The surface this binder covers is mostly helical, with exposed hydrophobic side chains lying among acidic and basic ones. It belongs to a DNA-binding MarR family transcriptional regulator from Actinomycetes, and the binder is an 87-residue miniprotein. Nothing here was measured in the lab: the structures and the outcomes for binding are all computational predictions.

Target sequence: MTAGREVASASGPLGYALAQVTRAHRAELQHRMAELGLHLGQELLIVDLHHNPGTTQAELVQRIGMEQPTIAKAVTRMERAGFVERIPDPGDRRVTRIRLTERGEAVVGAIVDAWEQADRKAVAGLSGDEIAHLIRLLNSVRDNLA

Starting binder: QSDGLRFIALYLLRRAAERGDLVEVLYILEAFDSGDFELFRREVEELFERFAGRLSREERARFERFIDSFSDPSVRRALKELLERAR

A model of the two together, with the target as the first chain:
Amino acid sequence: MTAGREVASASGPLGYALAQVTRAHRAELQHRMAELGLHLGQELLIVDLHHNPGTTQAELVQRIGMEQPTIAKAVTRMERAGFVERIPDPGDRRVTRIRLTERGEAVVGAIVDAWEQADRKAVAGLSGDEIAHLIRLLNSVRDNLA
Amino acid sequence: QSDGLRFIALYLLRRAAERGDLVEVLYILEAFDSGDFELFRREVEELFERFAGRLSREERARFERFIDSFSDPSVRRALKELLERAR
């Protein structure tokens, strides 16, 4: 039994619906990321590095909020795939800086495209008014749980 | 907090604005919380300056109604200030 199914059963129909939507959305993104040669989660690191050029590994760990070994492993995988490179800090040998390669920079647009396409698929058949209302309802639920 | 998701949201907003899809811009902005606005204030200001002069009277009225419906008062205030400055 997955943790999401167990929680949904205890929370009633809303919790189950949220778990199902989240699972489906993640699966869609995972499929699209795989077409780009990425594992799910790596796209967030790539976009962060694009926005914060020249960041240190410590800064990346802090911003993403994952454990340091998890980030280091993801960076190693992305380096082997040619998306990022590690650069020693010239002023402090204990500091590692991470930057996107040309291939890494080139994939940022495709990552954003993938998110757009996943969102469009998710709301297919809904009117603009229905989409706006859905977002308002989701925001209310989020705010109640905050 | 995952800043990576916040950057995705920012780039989606930028794409919608570049296409001139002002309704989608509003939907994305409604999903922002006050922390998102604090992080991306400069970028959002820049986008508003670029598209606000192209808003029809009807589009501006719709924008104002969307702002009034936002649940977070800090977000409502920030967006109203940006709309007034961007004219």

At the outset, the binder's first helix lies across target Val47, His51, Val112, Trp115 and Glu116, while its second meets Ile131, Ala132 and Ile135. Every substitution is in the binder, and each mutant is built on the running best, initially this starting design.

The first mutant puts tryptophan in place of Gly4, methionine in place of Leu5, threonine in place of Phe7 and phenylalanine in place of Tyr27. Gly4 grazes target Leu44 and Ile64, Leu5 rests on Trp115, Phe7 on Val47, Asp48 and His51, and Tyr27 on Ile131, Ala132 and Ile135. The mutant ranks far worse. No reliable pose emerges, and blame cannot be divided among the changes.

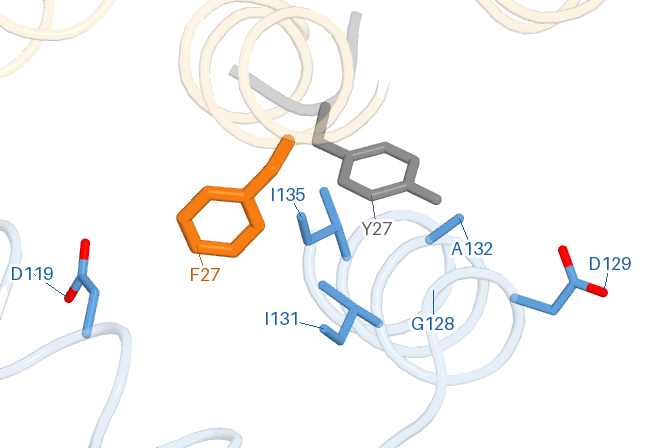
Phenylalanine in place of Tyr27, laid onto the earlier pose near target Ile131, Ala132 and Ile135, with the old side chain gray, the new one orange and target residues blue. In every panel, a dashed line is a polar contact in that particular model; only those that persist from model to model count as bonds in the text.

Next comes tryptophan in place of Leu5, which touches target Trp115, with histidine in place of Leu12, which touches Glu116. The pair is predicted to be very harmful. The model cannot settle on a placement, so contacts offer no explanation.

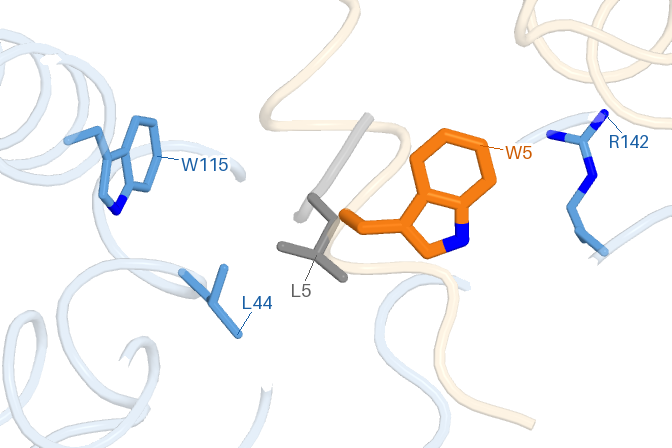
Tryptophan in place of Leu5, with target Leu44 and Trp115.

Tryptophan in place of Gly4, beside target Leu44, now accompanies phenylalanine in place of Ile8, which sits against Val47 and Trp115. The modelled interaction gets much weaker, with no trustworthy pose. Both substitutions add bulk, so crowding is a plausible cause.

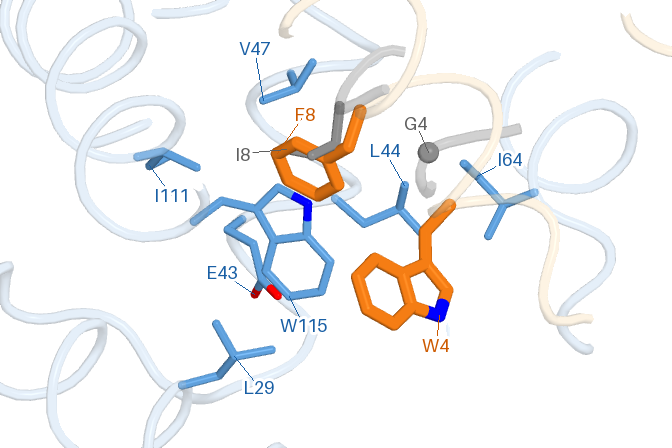
Phenylalanine in place of Ile8 and tryptophan in place of Gly4, with target Leu44, Val47, Ile64 and Trp115.

Another mutant has arginine in place of Leu12, against target Glu116, and glutamate in place of Ser69, which brushes Arg136 from the fourth helix. It ranks better and becomes the running best. Arg12 keeps the Glu116 contact and adds a salt bridge to target Asp119, while Glu69 lies against Arg136. Each brings a charge opposite to its neighbours', so either could be helping.

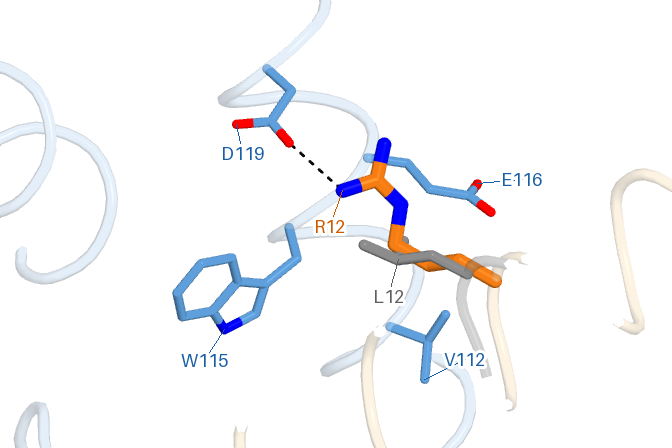
Arginine in place of Leu12, with target Glu116 and Asp119.

Isoleucine in place of Gly4, which skims target Leu44 and Val47, is paired with histidine in place of Arg12, the partner of Asp119. The result is far inferior by the score and has no dependable pose. Histidine is shorter and mostly uncharged, making it an unlikely stand-in for that salt bridge, and isoleucine may not fit where glycine does.

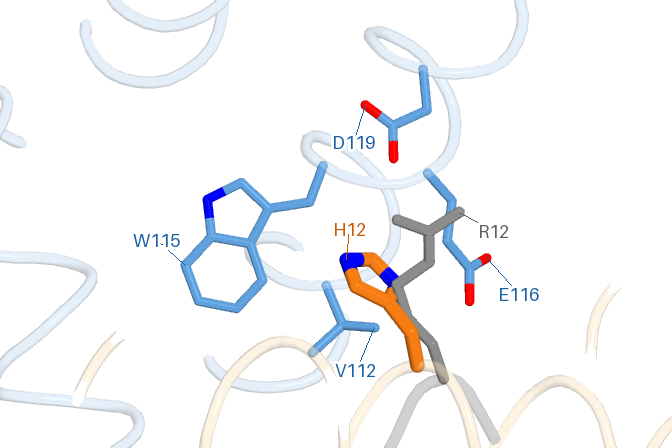
Histidine in place of Arg12, with target Glu116 and Asp119.

Histidine in place of Arg12 is also tried with leucine in place of Phe7, whose ring covers target Val47, Asp48 and His51. This is expected to reduce affinity sharply, and the pose is again uncertain. Histidine at 12 recurs in mutants that lose their pose, which makes it a suspect, though it never appears alone.

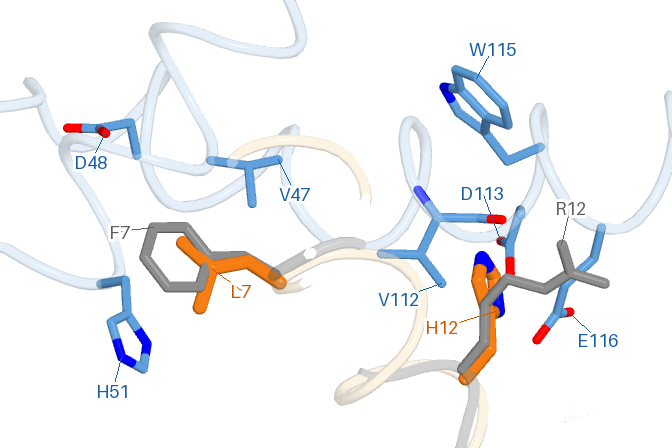
Leucine in place of Phe7 and histidine in place of Arg12, laid onto the earlier pose near target Val47, His51 and Glu116.

In the second helix, Tyr27 covers target Ile131, Ala132 and Ile135 and hydrogen-bonds to the Gly128 backbone, while Phe66 in the fourth has no lasting target contact. With leucine in place of Tyr27 and lysine in place of Phe66, the modelled interaction gets stronger, and both are kept. Leu27 gives up the hydrogen bond but covers the same hydrophobic patch, and Lys66 forms a salt bridge with target Asp129. An aliphatic side chain seems sufficient for the patch, and the new charge pair may supply the gain.

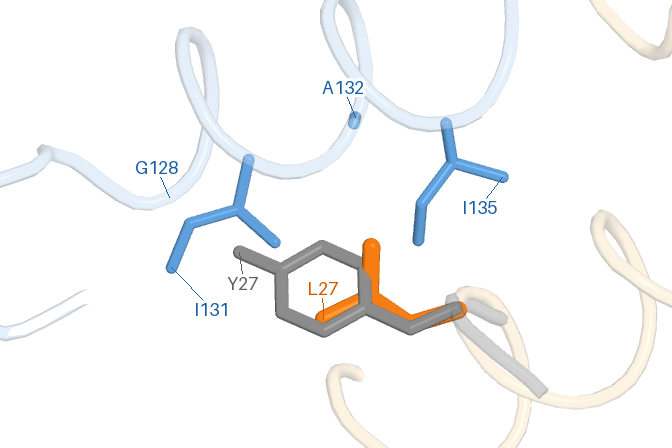
Leucine in place of Tyr27, with target Gly128, Ile131, Ala132 and Ile135.

The next mutant carries glutamate in place of Asp3, which lies near the like-charged target Asp48, and isoleucine in place of Arg15. That arginine forms salt bridges with target Asp113 and Glu116, hydrogen-bonds to the Gly109 backbone and leans on Val112. By the score, the mutant is far inferior. Glu3 reaches target Arg63, but Ile15 merely grazes Val112, and binder Phe7 and Tyr11 lose contacts too. Removing the arginine's polar network is the likelier cause.

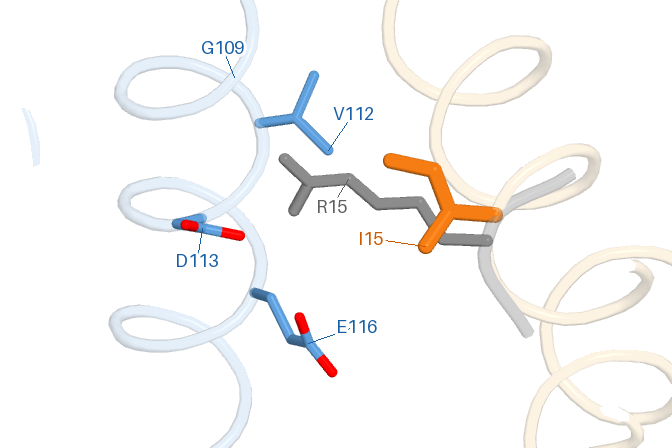
Isoleucine in place of Arg15, with target Gly109, Val112, Asp113 and Glu116.

Alanine in place of Leu5 and alanine in place of Arg12 shorten the side chains meeting target Trp115 and Asp119, respectively. A large drop in affinity is expected. Ala5 hardly reaches Trp115, and Ala12 touches Glu116 but has no bridge to Asp119. The salt bridges from binder Arg15 to Glu116 and from Lys66 to Asp129 also vanish, suggesting a wider loosening.

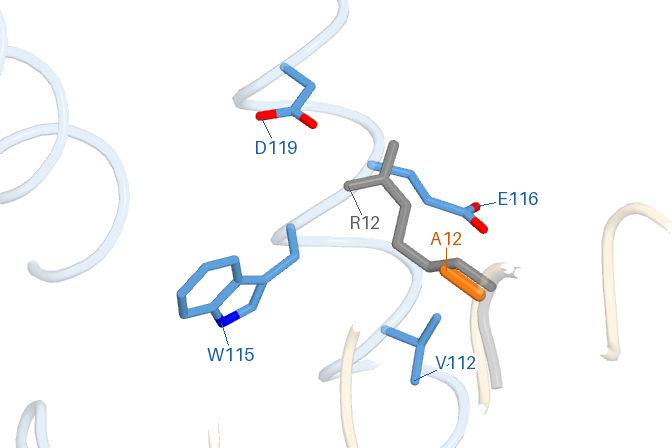
Alanine in place of Arg12, with target Trp115, Glu116 and Asp119.

Then comes arginine in place of Tyr11, which lies on target Val47 and His50 and hydrogen-bonds to His51, with alanine in place of Glu30, which forms a salt bridge with Arg136. The combination ranks much worse. Arg11 hydrogen-bonds to target His50 and touches Val108 and Val112, but leaves Val47 and His51. Ala30 retains only a backbone hydrogen bond to target Asn139. Either loss could matter, as a flexible arginine probably covers this surface less well than a ring.

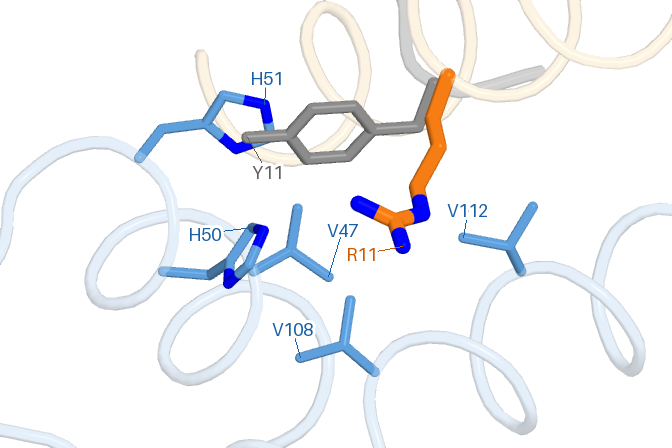
Arginine in place of Tyr11, with target Val47, His50, His51, Val108 and Val112.

Leucine in place of Arg12 and lysine in place of Arg15 alter the side chains that pair with target Asp119, Asp113 and Glu116. The modelled interaction becomes far weaker, and no convincing pose remains. The starting design holds its pose with Leu12, so suspicion falls on Lys15, which keeps the charge but lacks arginine's broad hydrogen-bonding group.

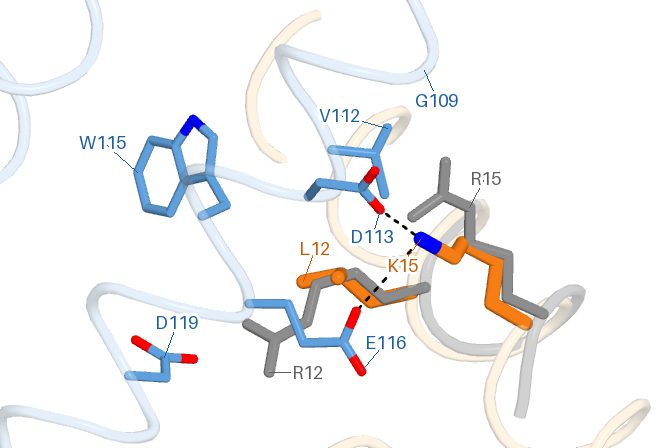
Lysine in place of Arg15 and leucine in place of Arg12, with target Asp113, Glu116 and Asp119.

Valine in place of Ile67, which has no stable target contact, comes with asparagine in place of Ser71, a loop residue just touching target Asn139. These are predicted to be helpful and join the running best. Asn71 hydrogen-bonds to target Ser140, and binder Glu69 settles against Arg136, while Val67 still makes no steady contact. The amide's longer reach is a likely contributor.

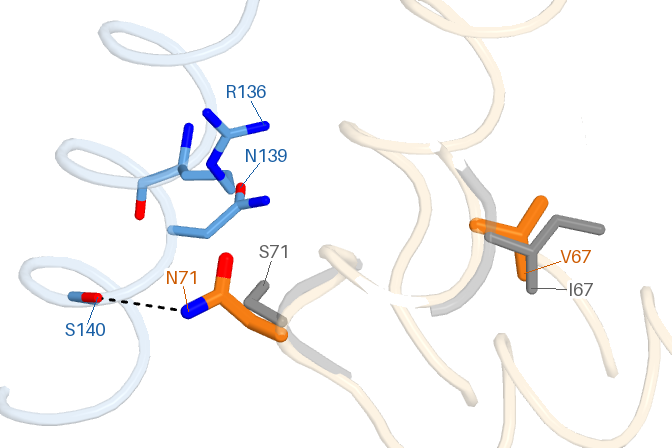
Asparagine in place of Ser71 and valine in place of Ile67, with target Arg136, Asn139 and Ser140.

Serine in place of Gln1, which brushes target Arg63 and Ile64, is combined with leucine in place of Phe7, over Val47, Asp48 and His51. The pair is predicted to be harmless but no improvement, so the running best stands. Ser1 makes a backbone hydrogen bond with target Ile64, and Leu7 touches the same residues as the ring did. This tolerance points further toward His12 as the trouble in its earlier pairing with Leu7.

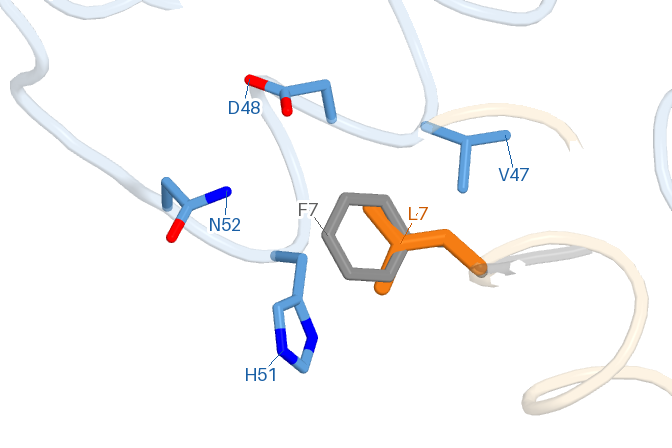
Leucine in place of Phe7, with target Val47, Asp48 and His51.

Leu5 nestles against target Leu44 and Trp115, and Ile8 against Val47 and Trp115. Asparagine in place of Leu5 with valine in place of Ile8 is expected to reduce affinity greatly. Asn5 scarcely touches its neighbours, Val8 keeps its partners, and binder Phe7 loses Val47. A polar amide and a shorter branch probably fill this hydrophobic surface poorly.

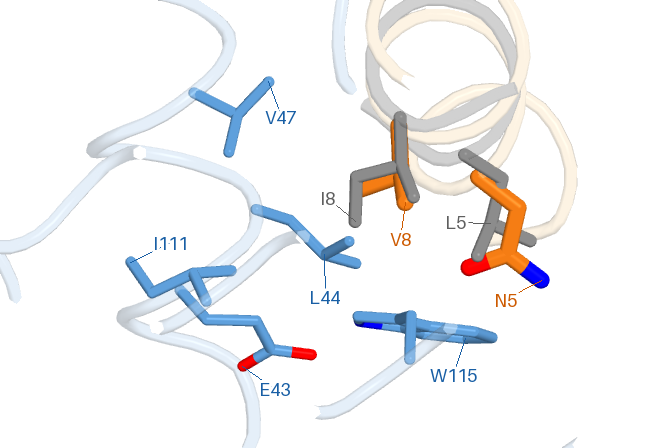
Valine in place of Ile8 and asparagine in place of Leu5, with target Leu44, Val47 and Trp115.

A broader mutant has asparagine in place of Ser2, asparagine in place of Asp3, leucine in place of Phe7 and alanine in place of Glu30. Ser2 grazes target Leu44 and Ile64, Asp3 grazes Arg63, Phe7 covers Val47, Asp48 and His51, and Glu30 touches Ile135 and pairs with Arg136. It is superior by the score and becomes the running best.

Asn2 stays peripheral, Asn3 lies against target Arg63 with a hydrogen bond between their backbones, and Leu7 keeps the ring's contacts. Ala30 loses the salt bridge, but binder Asn71 gains contact with Arg136 and Tyr11 with Val112. Removing a negative charge near target Asp48 may help, though no substitution is isolated. Since Ala30 is acceptable here, Arg11 looks the likelier culprit in their earlier pairing.

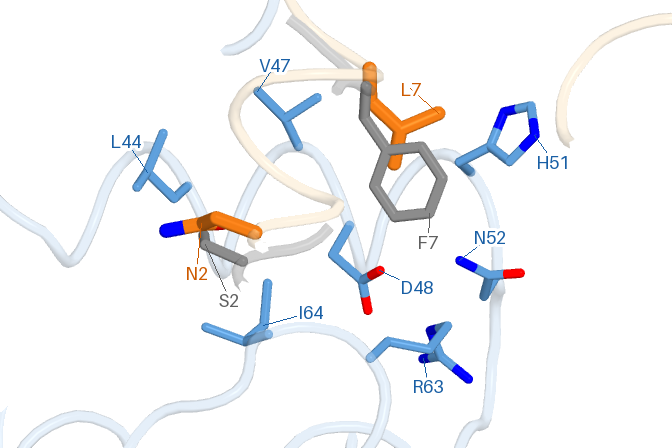
Leucine in place of Phe7 and asparagine in place of Ser2, with target Leu44, Val47, His51, Arg63 and Ile64.

Valine in place of Arg50 and leucine in place of Phe63 change binder positions in the third and fourth helices, neither in steady contact with the target. The mutant ranks worse and is set aside. The new residues make no lasting contact either, but binder Ile8 gains target Leu44 and Asn71 loses Arg136. The contacts do not readily explain this, and the effect may pass through the binder's own fold.

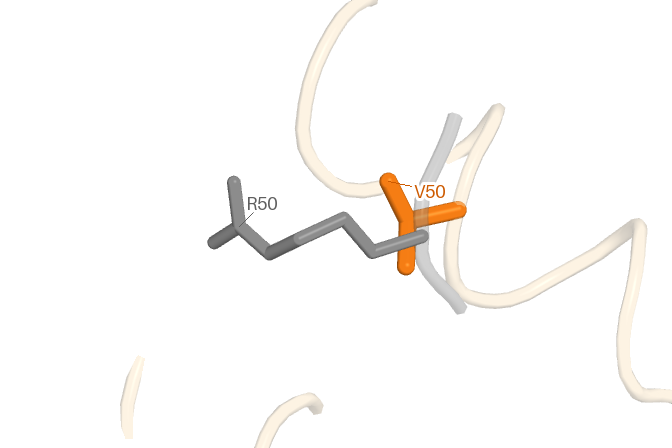
Valine in place of binder Arg50, with no target residue close enough to draw.

The overall best is therefore the mutant that introduced Asn2, Asn3, Leu7 and Ala30, carrying forward Arg12, Leu27, Lys66, Val67, Glu69 and Asn71. It ranks far better than the start, and its predicted interface is confident.

Final binder: QNNGLRLIALYRLRRAAERGDLVEVLLILAAFDSGDFELFRREVEELFERFAGRLSREERARFERKVDEFNDPSVRRALKELLERAR

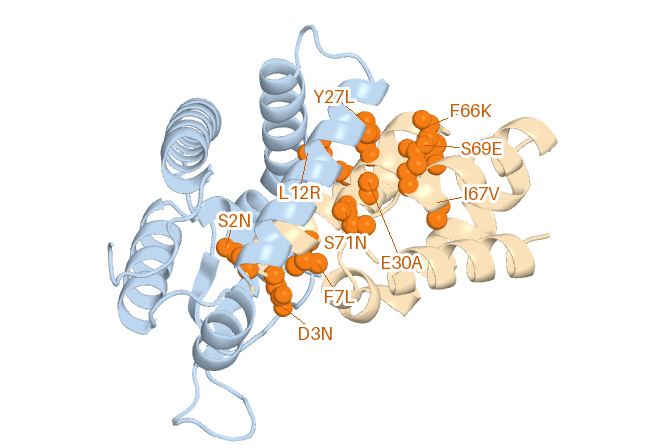
The whole final complex, with the target pale blue, the binder pale orange and side chains that differ from the start as orange spheres.

For this target, the predictions favor a first helix with medium-sized hydrophobic side chains, Leu5 and Ile8, against target Leu44, Val47 and Trp115. Binder position 7 accepts leucine or phenylalanine, and tyrosine at 11 suits target Val47, His50 and His51. Further along, the target's acidic stretch of Asp113, Glu116 and Asp119 is best met by binder arginines at 12 and 15, backed by Arg19.

Elsewhere, the models favor binder Leu27 on target Ile131, Ala132 and Ile135, Lys66 opposite Asp129, Glu69 opposite Arg136, and Asn71 hydrogen-bonding to Asn139 and Ser140. With the caveat that substitutions always came in groups, they argue against bulk at binder position 4, much larger, smaller or polar side chains at 5, resizing Ile8, histidine at 12, and replacing Tyr11 or Arg15.